Changing a nanobody against a bacterial HNH endonuclease

Target, a bacterial HNH endonuclease or one domain of it: MKPPICELCGEDFRHEWNGEEAGGGLVQFADYRPLPSGRMGHPEGLAFFCSRHLIEARSLHTLTLSEALQRMQN

Starting nanobody: QVQLQESGGGLVQAGGSLRLSCAASGRTSDIEATGWFRQAPGKEREFVAAVDRFYQLTYYADSVKGRFTISRDNAKNTVFLQMNSLKPEDTAVYYCAGSRSDDHEATDRNFDYWGKGTQVTVSS

Here is the predicted structure of the unmutated complex.
């Protein structure tokens, strides 16, 4: 899994992350693809967003990850 | 040094439930994923379940999916394995294991730290 670094703005939560209390969270997008059985790692279409960007990112979950990022940069 | 201590093993009837705990101590910041393996007599040690350090994303062997739930208490550096609908074929020594990476195949050679194991026996 990629560390908890905001996909949009790069804010780094690695030292502060302990779940809900750290703020931010994961969002599954339309291109989400679970890993094969027996594989651990970071699935496609899954990204972490800081608390400032999380609500907007979740509202775009029906887009692919790259489409959502383009929308949020506007 | 990392130490892993399992608890919660025992004897249970088929269809019953059991909850295993794994407490981690020492340099726990080295652990990126924690999981459970099991070994029945005469068999290779096999993967059961794992959870990553940051997001609590879970991974399960197909044989336990839907029956077992792994979870993590970050405040206590403890990982749990809730085992429901137990079958005699679940009888094994269960090992807690820690990995310095969460990006690999879920095989025992990819896990770096190991507990001593706890016996789970499921009677018919």
């Amino acid at each position: 899994m990629k560390p908890p670094i905001c996909e949009l703005c790069g804010e780094d939560f690695r030292h502060e992350w302990n779940g809900e209390e750290a703020g931010g969270g994961l969002v599954q997008f339309a291109d989400y693809r679970p890993l094969p059985s027996g594989r651990m790692g970071h699935p496609e279409g899954l990204a972490f967003f800081c608390s400032r960007h999380l609500i907007e990112a979740r509202s775009l979950h029906t887009l692919t990850l790259s489409e959502a990022l383009q929308r949020m940069q506007n | 040094q990392v130490q892993l201590q399992e608890s919660g093993g025992g004897l249970v009837q088929a269809g019953g439930s059991l909850r295993l705990s794994c407490a981690a101590s020492g340099r726990t910041s080295d652990i990126e994923a924690t999981g459970w393996f099991r070994q029945a007599p005469g068999k290779e040690r096999e993967f059961v379940a794992a959870v990553d350090r940051f997001y609590q994303l879970t991974y399960y062997a197909d044989s336990v999916k839907g029956r077992f739930t792994i979870s993590r208490d970050n405040a206590k550096n403890t990982v749990f394995l809730q085992m429901n609908s137990l079958k005699p074929e679940d009888t094994a020594v269960y090992y807690c294991a820690g990995s310095r990476s969460d990006d690999h195949e879920a095989t025992d050679r990819n896990f770096d730290y190991w507990g001593k194991g706890t016996q789970v026996t499921v009677s018919s």

The site is mostly loop. The nanobody's CDR2 lies against target M1 to P4, R14, W17 and the strand residue L26, while CDR2 and CDR3 together hold the target loop from G38 to G41. Numbering runs sequentially along each chain, without an antibody scheme.

All structures and effects on binding here are computed, not measured. Each mutant is made from, and compared with, the best design so far, called the template. Changes are always in the nanobody.

1. What does F54→G/Y59→K do? Predicted affinity falls. Glycine has no side chain to replace the F54 ring against target P4, R14 and W17. Lysine gives up the tyrosine's packing on target M40 and its hydrogen bond to the G41 backbone. Either loss could be responsible.

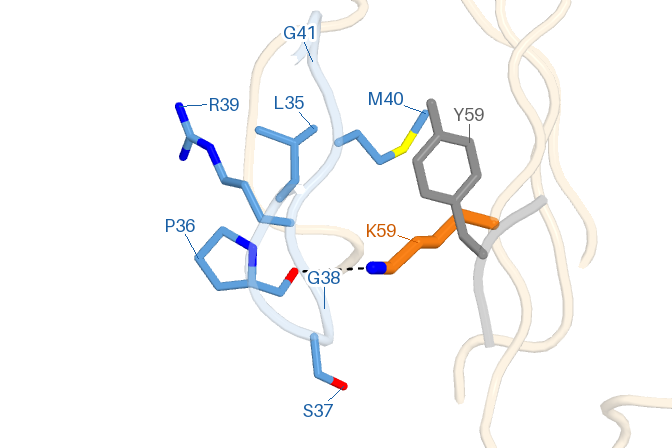
Y59→K beside target L35 to G41, with the old side chain gray, the new one orange and target residues blue. In every panel, a dashed line is a polar contact in that particular model; the discussion ignores those that don't recur across predictions.

2. How does A50→I/Y55→F/L57→E fare? It is expected to reduce affinity. Isoleucine meets target M40 as alanine does, but phenylalanine lacks the hydroxyl that bonds Y55 to the backbone of target K2 and P3. Glutamate loses the contact with target L26 and brings a charge to a greasy patch. The last two changes are plausible causes, though neither is isolated.

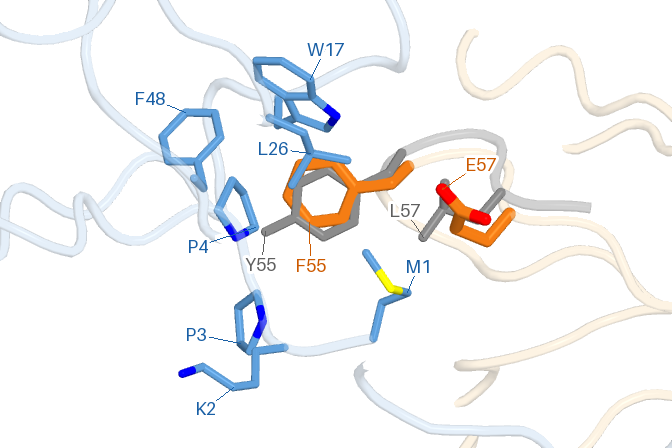
Y55→F and L57→E with target M1 to P4, W17, L26 and F48.

3. What follows from L57→A/D103→S? Predicted affinity is about the same. Alanine still reaches target M1 but not L26, and serine gives up the salt bridge to target R39. Neither lost contact seems essential here, perhaps because an exposed salt bridge gains little over interactions with water.

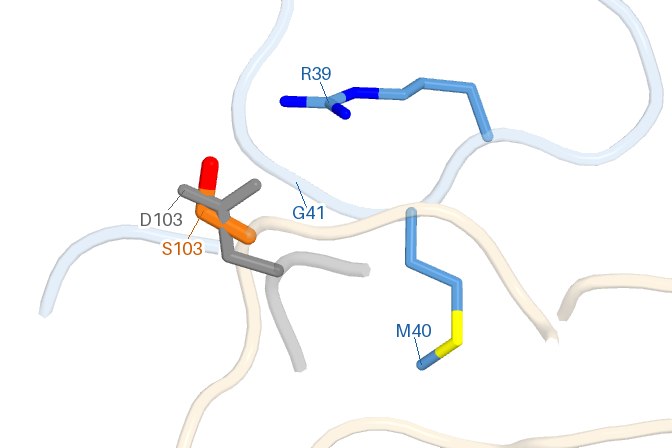
D103→S with target R39, M40 and G41.

4. What about D102→E/D103→T/H104→G? This mutant is predicted to bind worse. E102 keeps the aspartate's contacts and adds a hydrogen bond to the target K2 backbone. The bonds from positions 103 and 104 to target R39 disappear, but mutant 3 tolerates that. Glycine may loosen CDR3, which would fit nanobody A106 slipping off target M40.

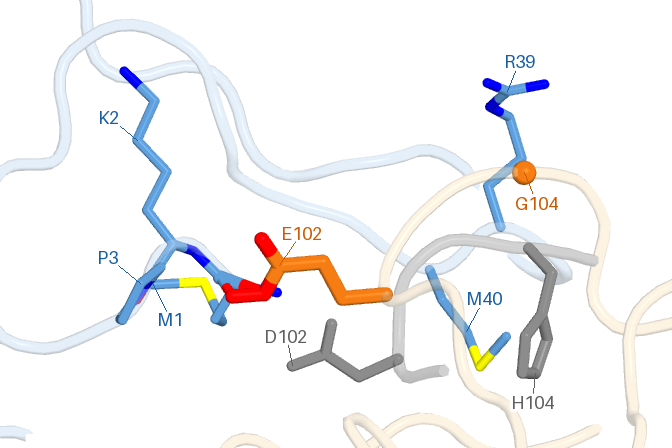
D102→E and H104→G with target M1 to P3, R39 and M40.

5. Does F54→Y matter? It leaves predicted affinity essentially unchanged. Tyrosine keeps the ring contacts with target P4, R14 and W17 and also reaches P3. Its hydroxyl finds no partner, so the two rings appear to do the same job.

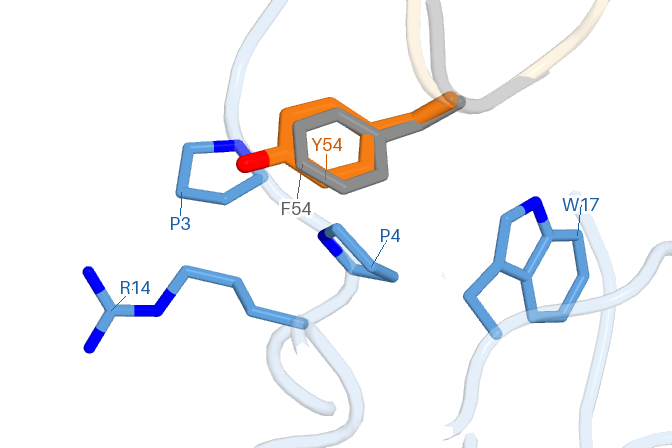
F54→Y with target P3, P4, R14 and W17.

6. What happens with D52→Y/A106→G/F111→I? Predicted affinity falls sharply, and the mutant cannot be placed reliably on the target. In the template, D52 only grazes target M1, while A106 and F111 rest on target M40. Crowding by tyrosine or weaker packing around M40 could be at fault, but there are no trustworthy new contacts to check.

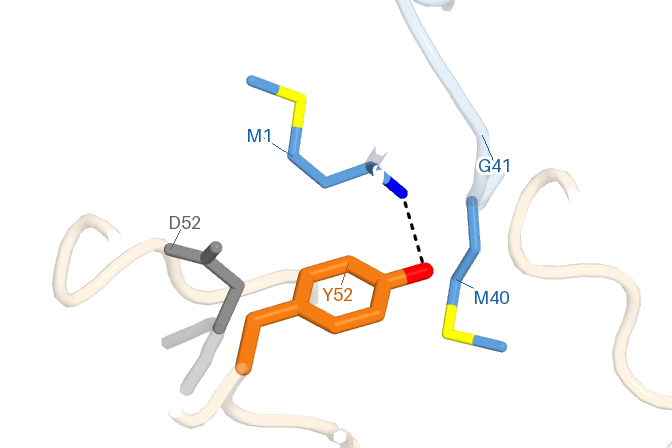
D52→Y with target M1, M40 and G41.

7. What is the effect of E105→Y? The mutant is predicted to bind about as well as the template. Tyrosine lies against target G38 and R39, which glutamate hardly reaches. Meanwhile, nanobody Y59 and D62 lose hydrogen bonds and F111 leaves target M40, so gains and losses may cancel.

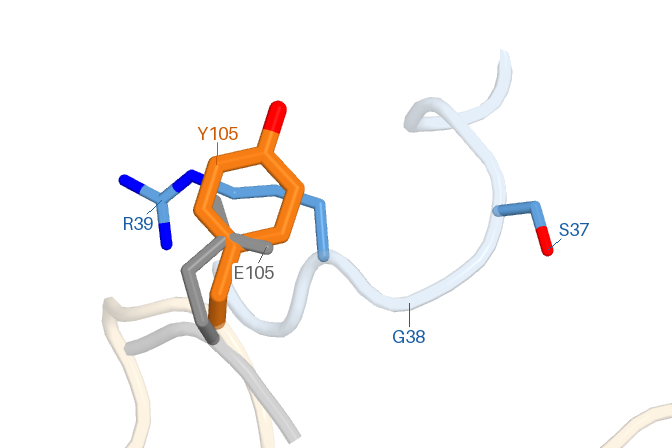
E105→Y with target S37, G38 and R39.

8. How does D102→N compare? Predicted affinity holds steady. Asparagine keeps the contacts with target M1 and the backbone pairing with G41, and adds a backbone pairing with M1. The negative charge seems dispensable when size and hydrogen bonding are preserved.

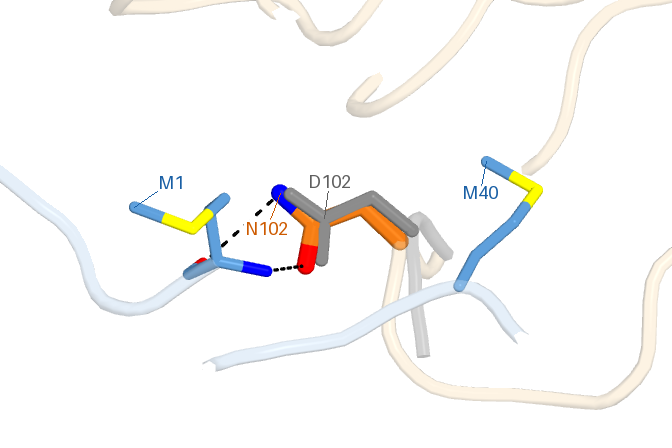
D102→N with target M1 and M40.

9. And F54→Y/E105→D? No real shift in affinity is expected. Y54 lies on target P3, P4 and R14, trading the ring contact with W17 for P3 while keeping its backbone bond to W17. Aspartate, like glutamate, only skims target G38 and R39, so little is at stake there.

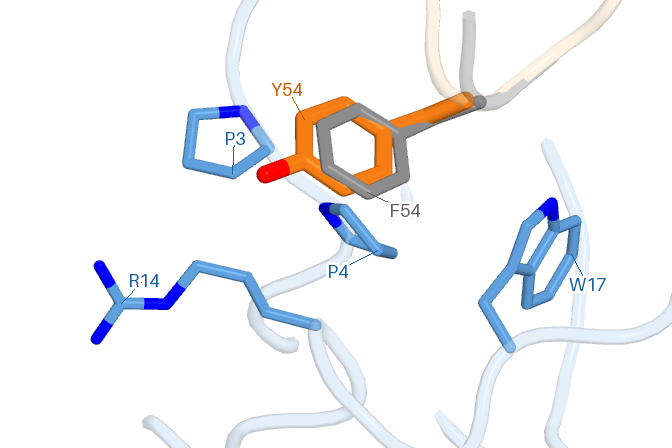
F54→Y with target P3, P4, R14 and W17.

10. What does D102→Q/D103→A bring? It is expected to reduce affinity. Q102 touches target P3 but loses the hydrogen bonds to M1 and G41, and A103 loses the R39 salt bridge. Since mutant 3 manages without that bridge, the lost anchoring at 102 is the likelier cause.

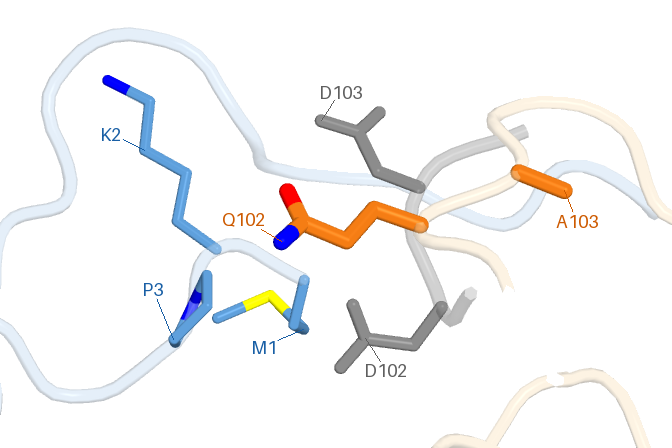
D102→Q and D103→A with target M1 to P3, the old nanobody laid onto the new pose.

11. How does A33→S/H104→F turn out? Predicted affinity falls. Serine, like alanine, only brushes target M40. F104 keeps its backbone bonds to target R39 and M40 and adds packing on M40, while nanobody F111 leaves M40 and F54 leaves target R14. The contacts do not clearly explain the drop.

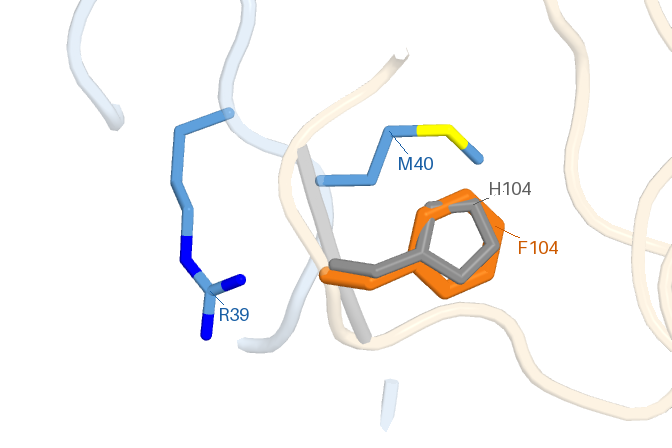
H104→F with target R39 and M40.

12. What comes of F54→W/Y55→W/Q56→L? Predicted affinity rises, and this mutant becomes the template. W54 covers target P3, P4 and R14. W55 keeps the hydrogen bonding to the target K2 and P3 backbone and moves its packing from M1, P4 and W17 toward L46 and A47. Tryptophan's broad ring and NH donor plausibly suit this mix of greasy side chains and exposed backbone. L56 grazes target N18 and G19, where glutamine has no steady contact. The three changes share the credit.

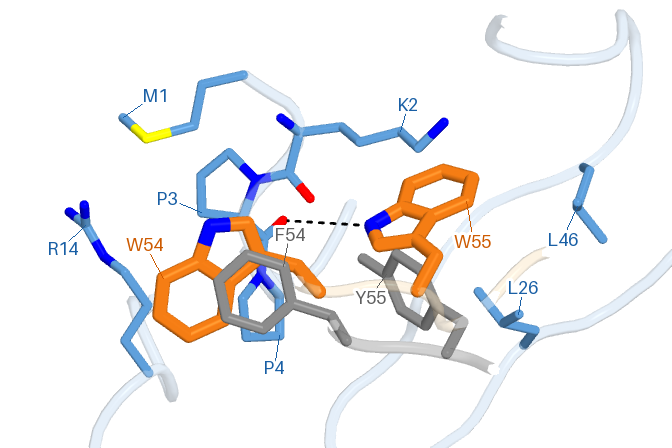
Y55→W and F54→W with target M1 to P4, R14, L26 and L46.

13. What does Y59→A/D102→N/E105→T do? The mutant is predicted to bind worse. Alanine loses the tyrosine's hold on target M40 and G41, and nanobody W55 slips off target L46 and A47. N102 adds contacts with target M1, and T105 stays at the fringe. Because D102→N is neutral in mutant 8, suspicion falls mainly on the missing Y59.

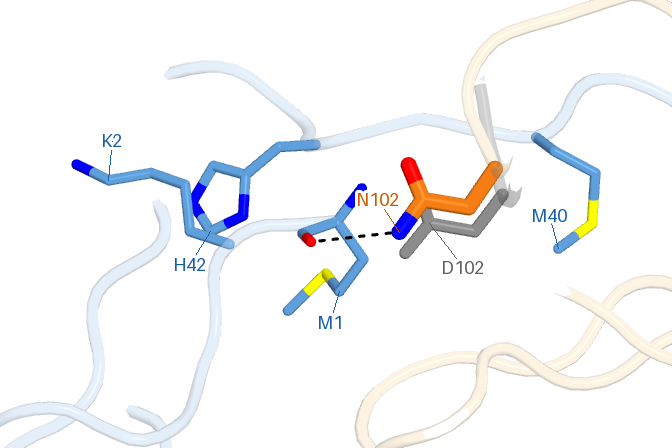
D102→N with target M1, K2, M40 and H42.

14. What about D103→E on its own? It is expected to enhance affinity and is carried into the template. The side chain stays against target G41 but exchanges the R39 salt bridge for a hydrogen bond to target H42. The charge is unchanged, so the extra reach probably accounts for the gain.

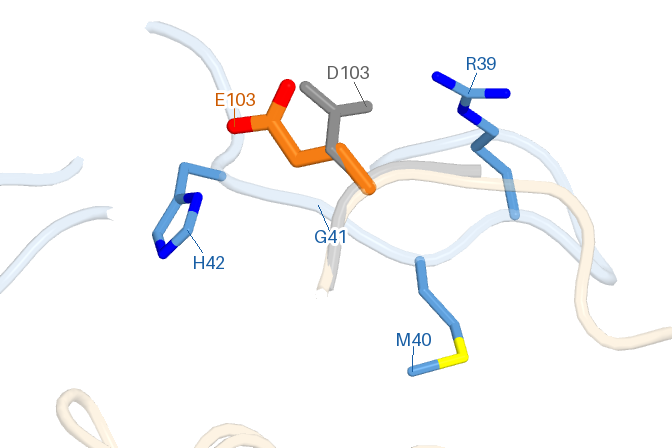
D103→E with target R39 to H42.

15. How does W55→F/Y59→K/H104→Y fare? Predicted affinity falls steeply. The nanobody shifts on the target, and F55 loses the tryptophan's bonds to target K2 and P3 along with its packing around L26 and L46. K59 no longer bonds to target G41, and E103 lets go of H42, though Y104 keeps the histidine's contacts. As in mutant 2, the lack of a donor at 55 may contribute.

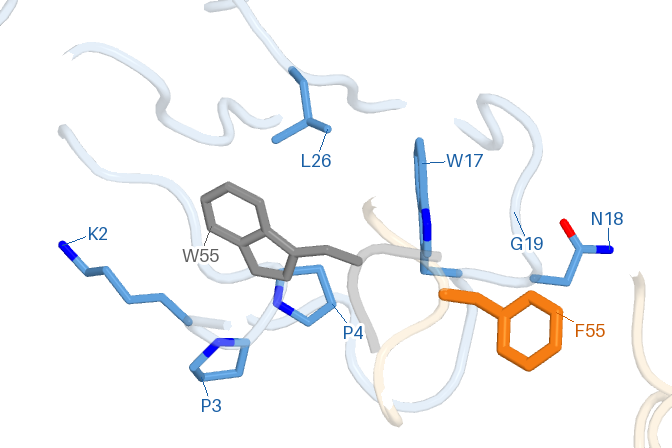
W55→F with target K2 to P4, W17 to G19 and L26.

16. What follows from D52→Q/A106→L? This mutant is predicted to bind better and takes over as the template. Where aspartate hardly reaches the target, Q52 lies on M40 and bonds to the G41 backbone. L106 keeps its backbone pairing with target G38 and spreads its packing from M40 to G38 and R39. Both longer side chains seem to fit this loop more closely, but their shares cannot be separated.

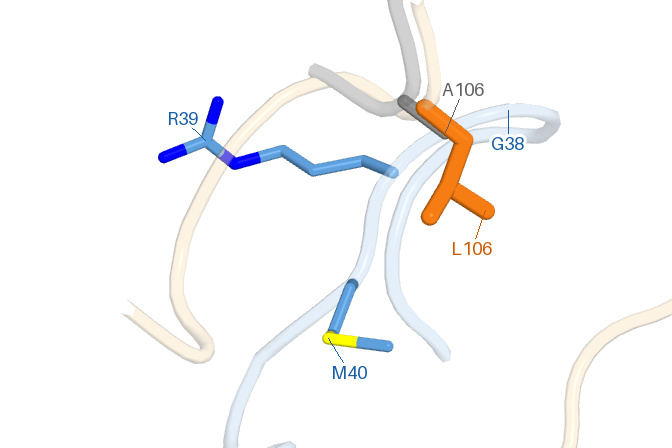
A106→L with target G38, R39 and M40.

17. What happens with A33→E/D102→T/L106→I? A large loss of affinity is predicted. E33 puts a charge against the nonpolar target M40, and nanobody Q52 loses its packing there. T102 keeps the pairing with target G41 but drops a hydrogen bond to H42, while I106 touches the same residues as leucine. Burying the glutamate is a plausible but unproven cause.

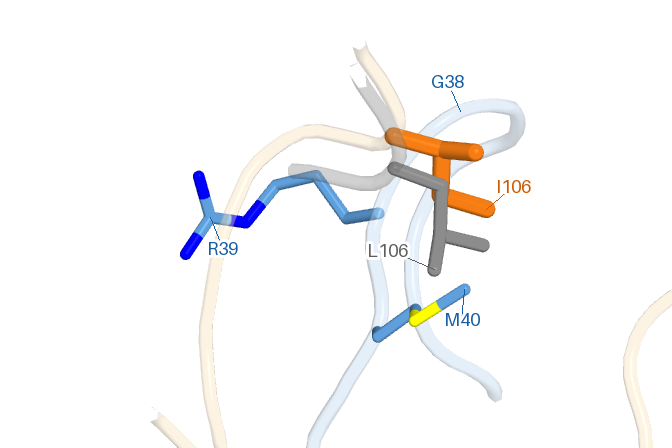
L106→I with target G38, R39 and M40.

18. What is the effect of L56→N? Predicted affinity drops sharply. In this template leucine rests against target N18, whereas asparagine only grazes G19. Nanobody Q52 also switches its hydrogen bond from target G41 to M1, and W55 loses its packing on K2. Leucine may therefore help position this version of CDR2, beyond its own small contact.

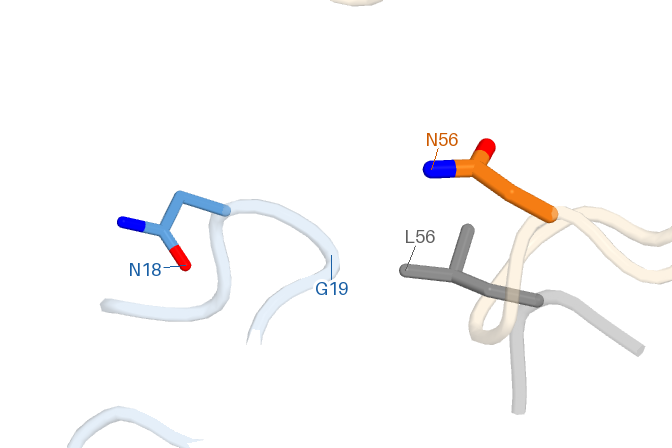
L56→N with target N18 and G19.

The best design is mutant 16, which carries D52→Q/F54→W/Y55→W/Q56→L/D103→E/A106→L. Its modelled interface is confident, and it is predicted to bind far better than the starting nanobody.

Final sequence: QVQLQESGGGLVQAGGSLRLSCAASGRTSDIEATGWFRQAPGKEREFVAAVQRWWLLTYYADSVKGRFTISRDNAKNTVFLQMNSLKPEDTAVYYCAGSRSDEHELTDRNFDYWGKGTQVTVSS

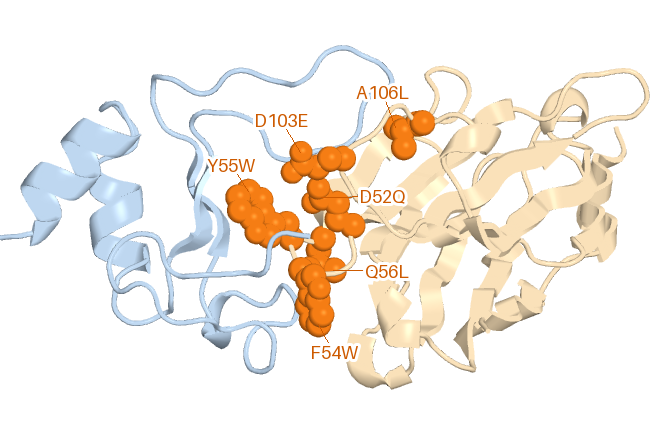
The final complex, with the target pale blue, the nanobody pale orange and side chains that differ from the start as orange spheres.

What does this target want from a binder? In CDR2, the predictions favor an aromatic ring at 54 over target P3, P4 and R14, and a large ring with a hydrogen-bond donor at 55, reaching the target K2 and P3 backbone and the L26 and L46 patch. Tryptophan fills both places in the best design, supported by leucine at 56.

Around target M40, they favor Q52 and Y59, which combine packing with hydrogen bonds to G41, and leucine at 106. CDR3 pairs with the target backbone through 102, 104 and 106. Aspartate or asparagine suits 102, and glutamate at 103 reaches target H42. Position 105 and the salt bridge to target R39 appear to matter little.

The clearest change to avoid is asparagine at 56. With less certainty, since they appear only in combinations, the predictions also disfavor glycine at 54, phenylalanine at 55, replacing Y59 or H104, and placing a charge against target M40.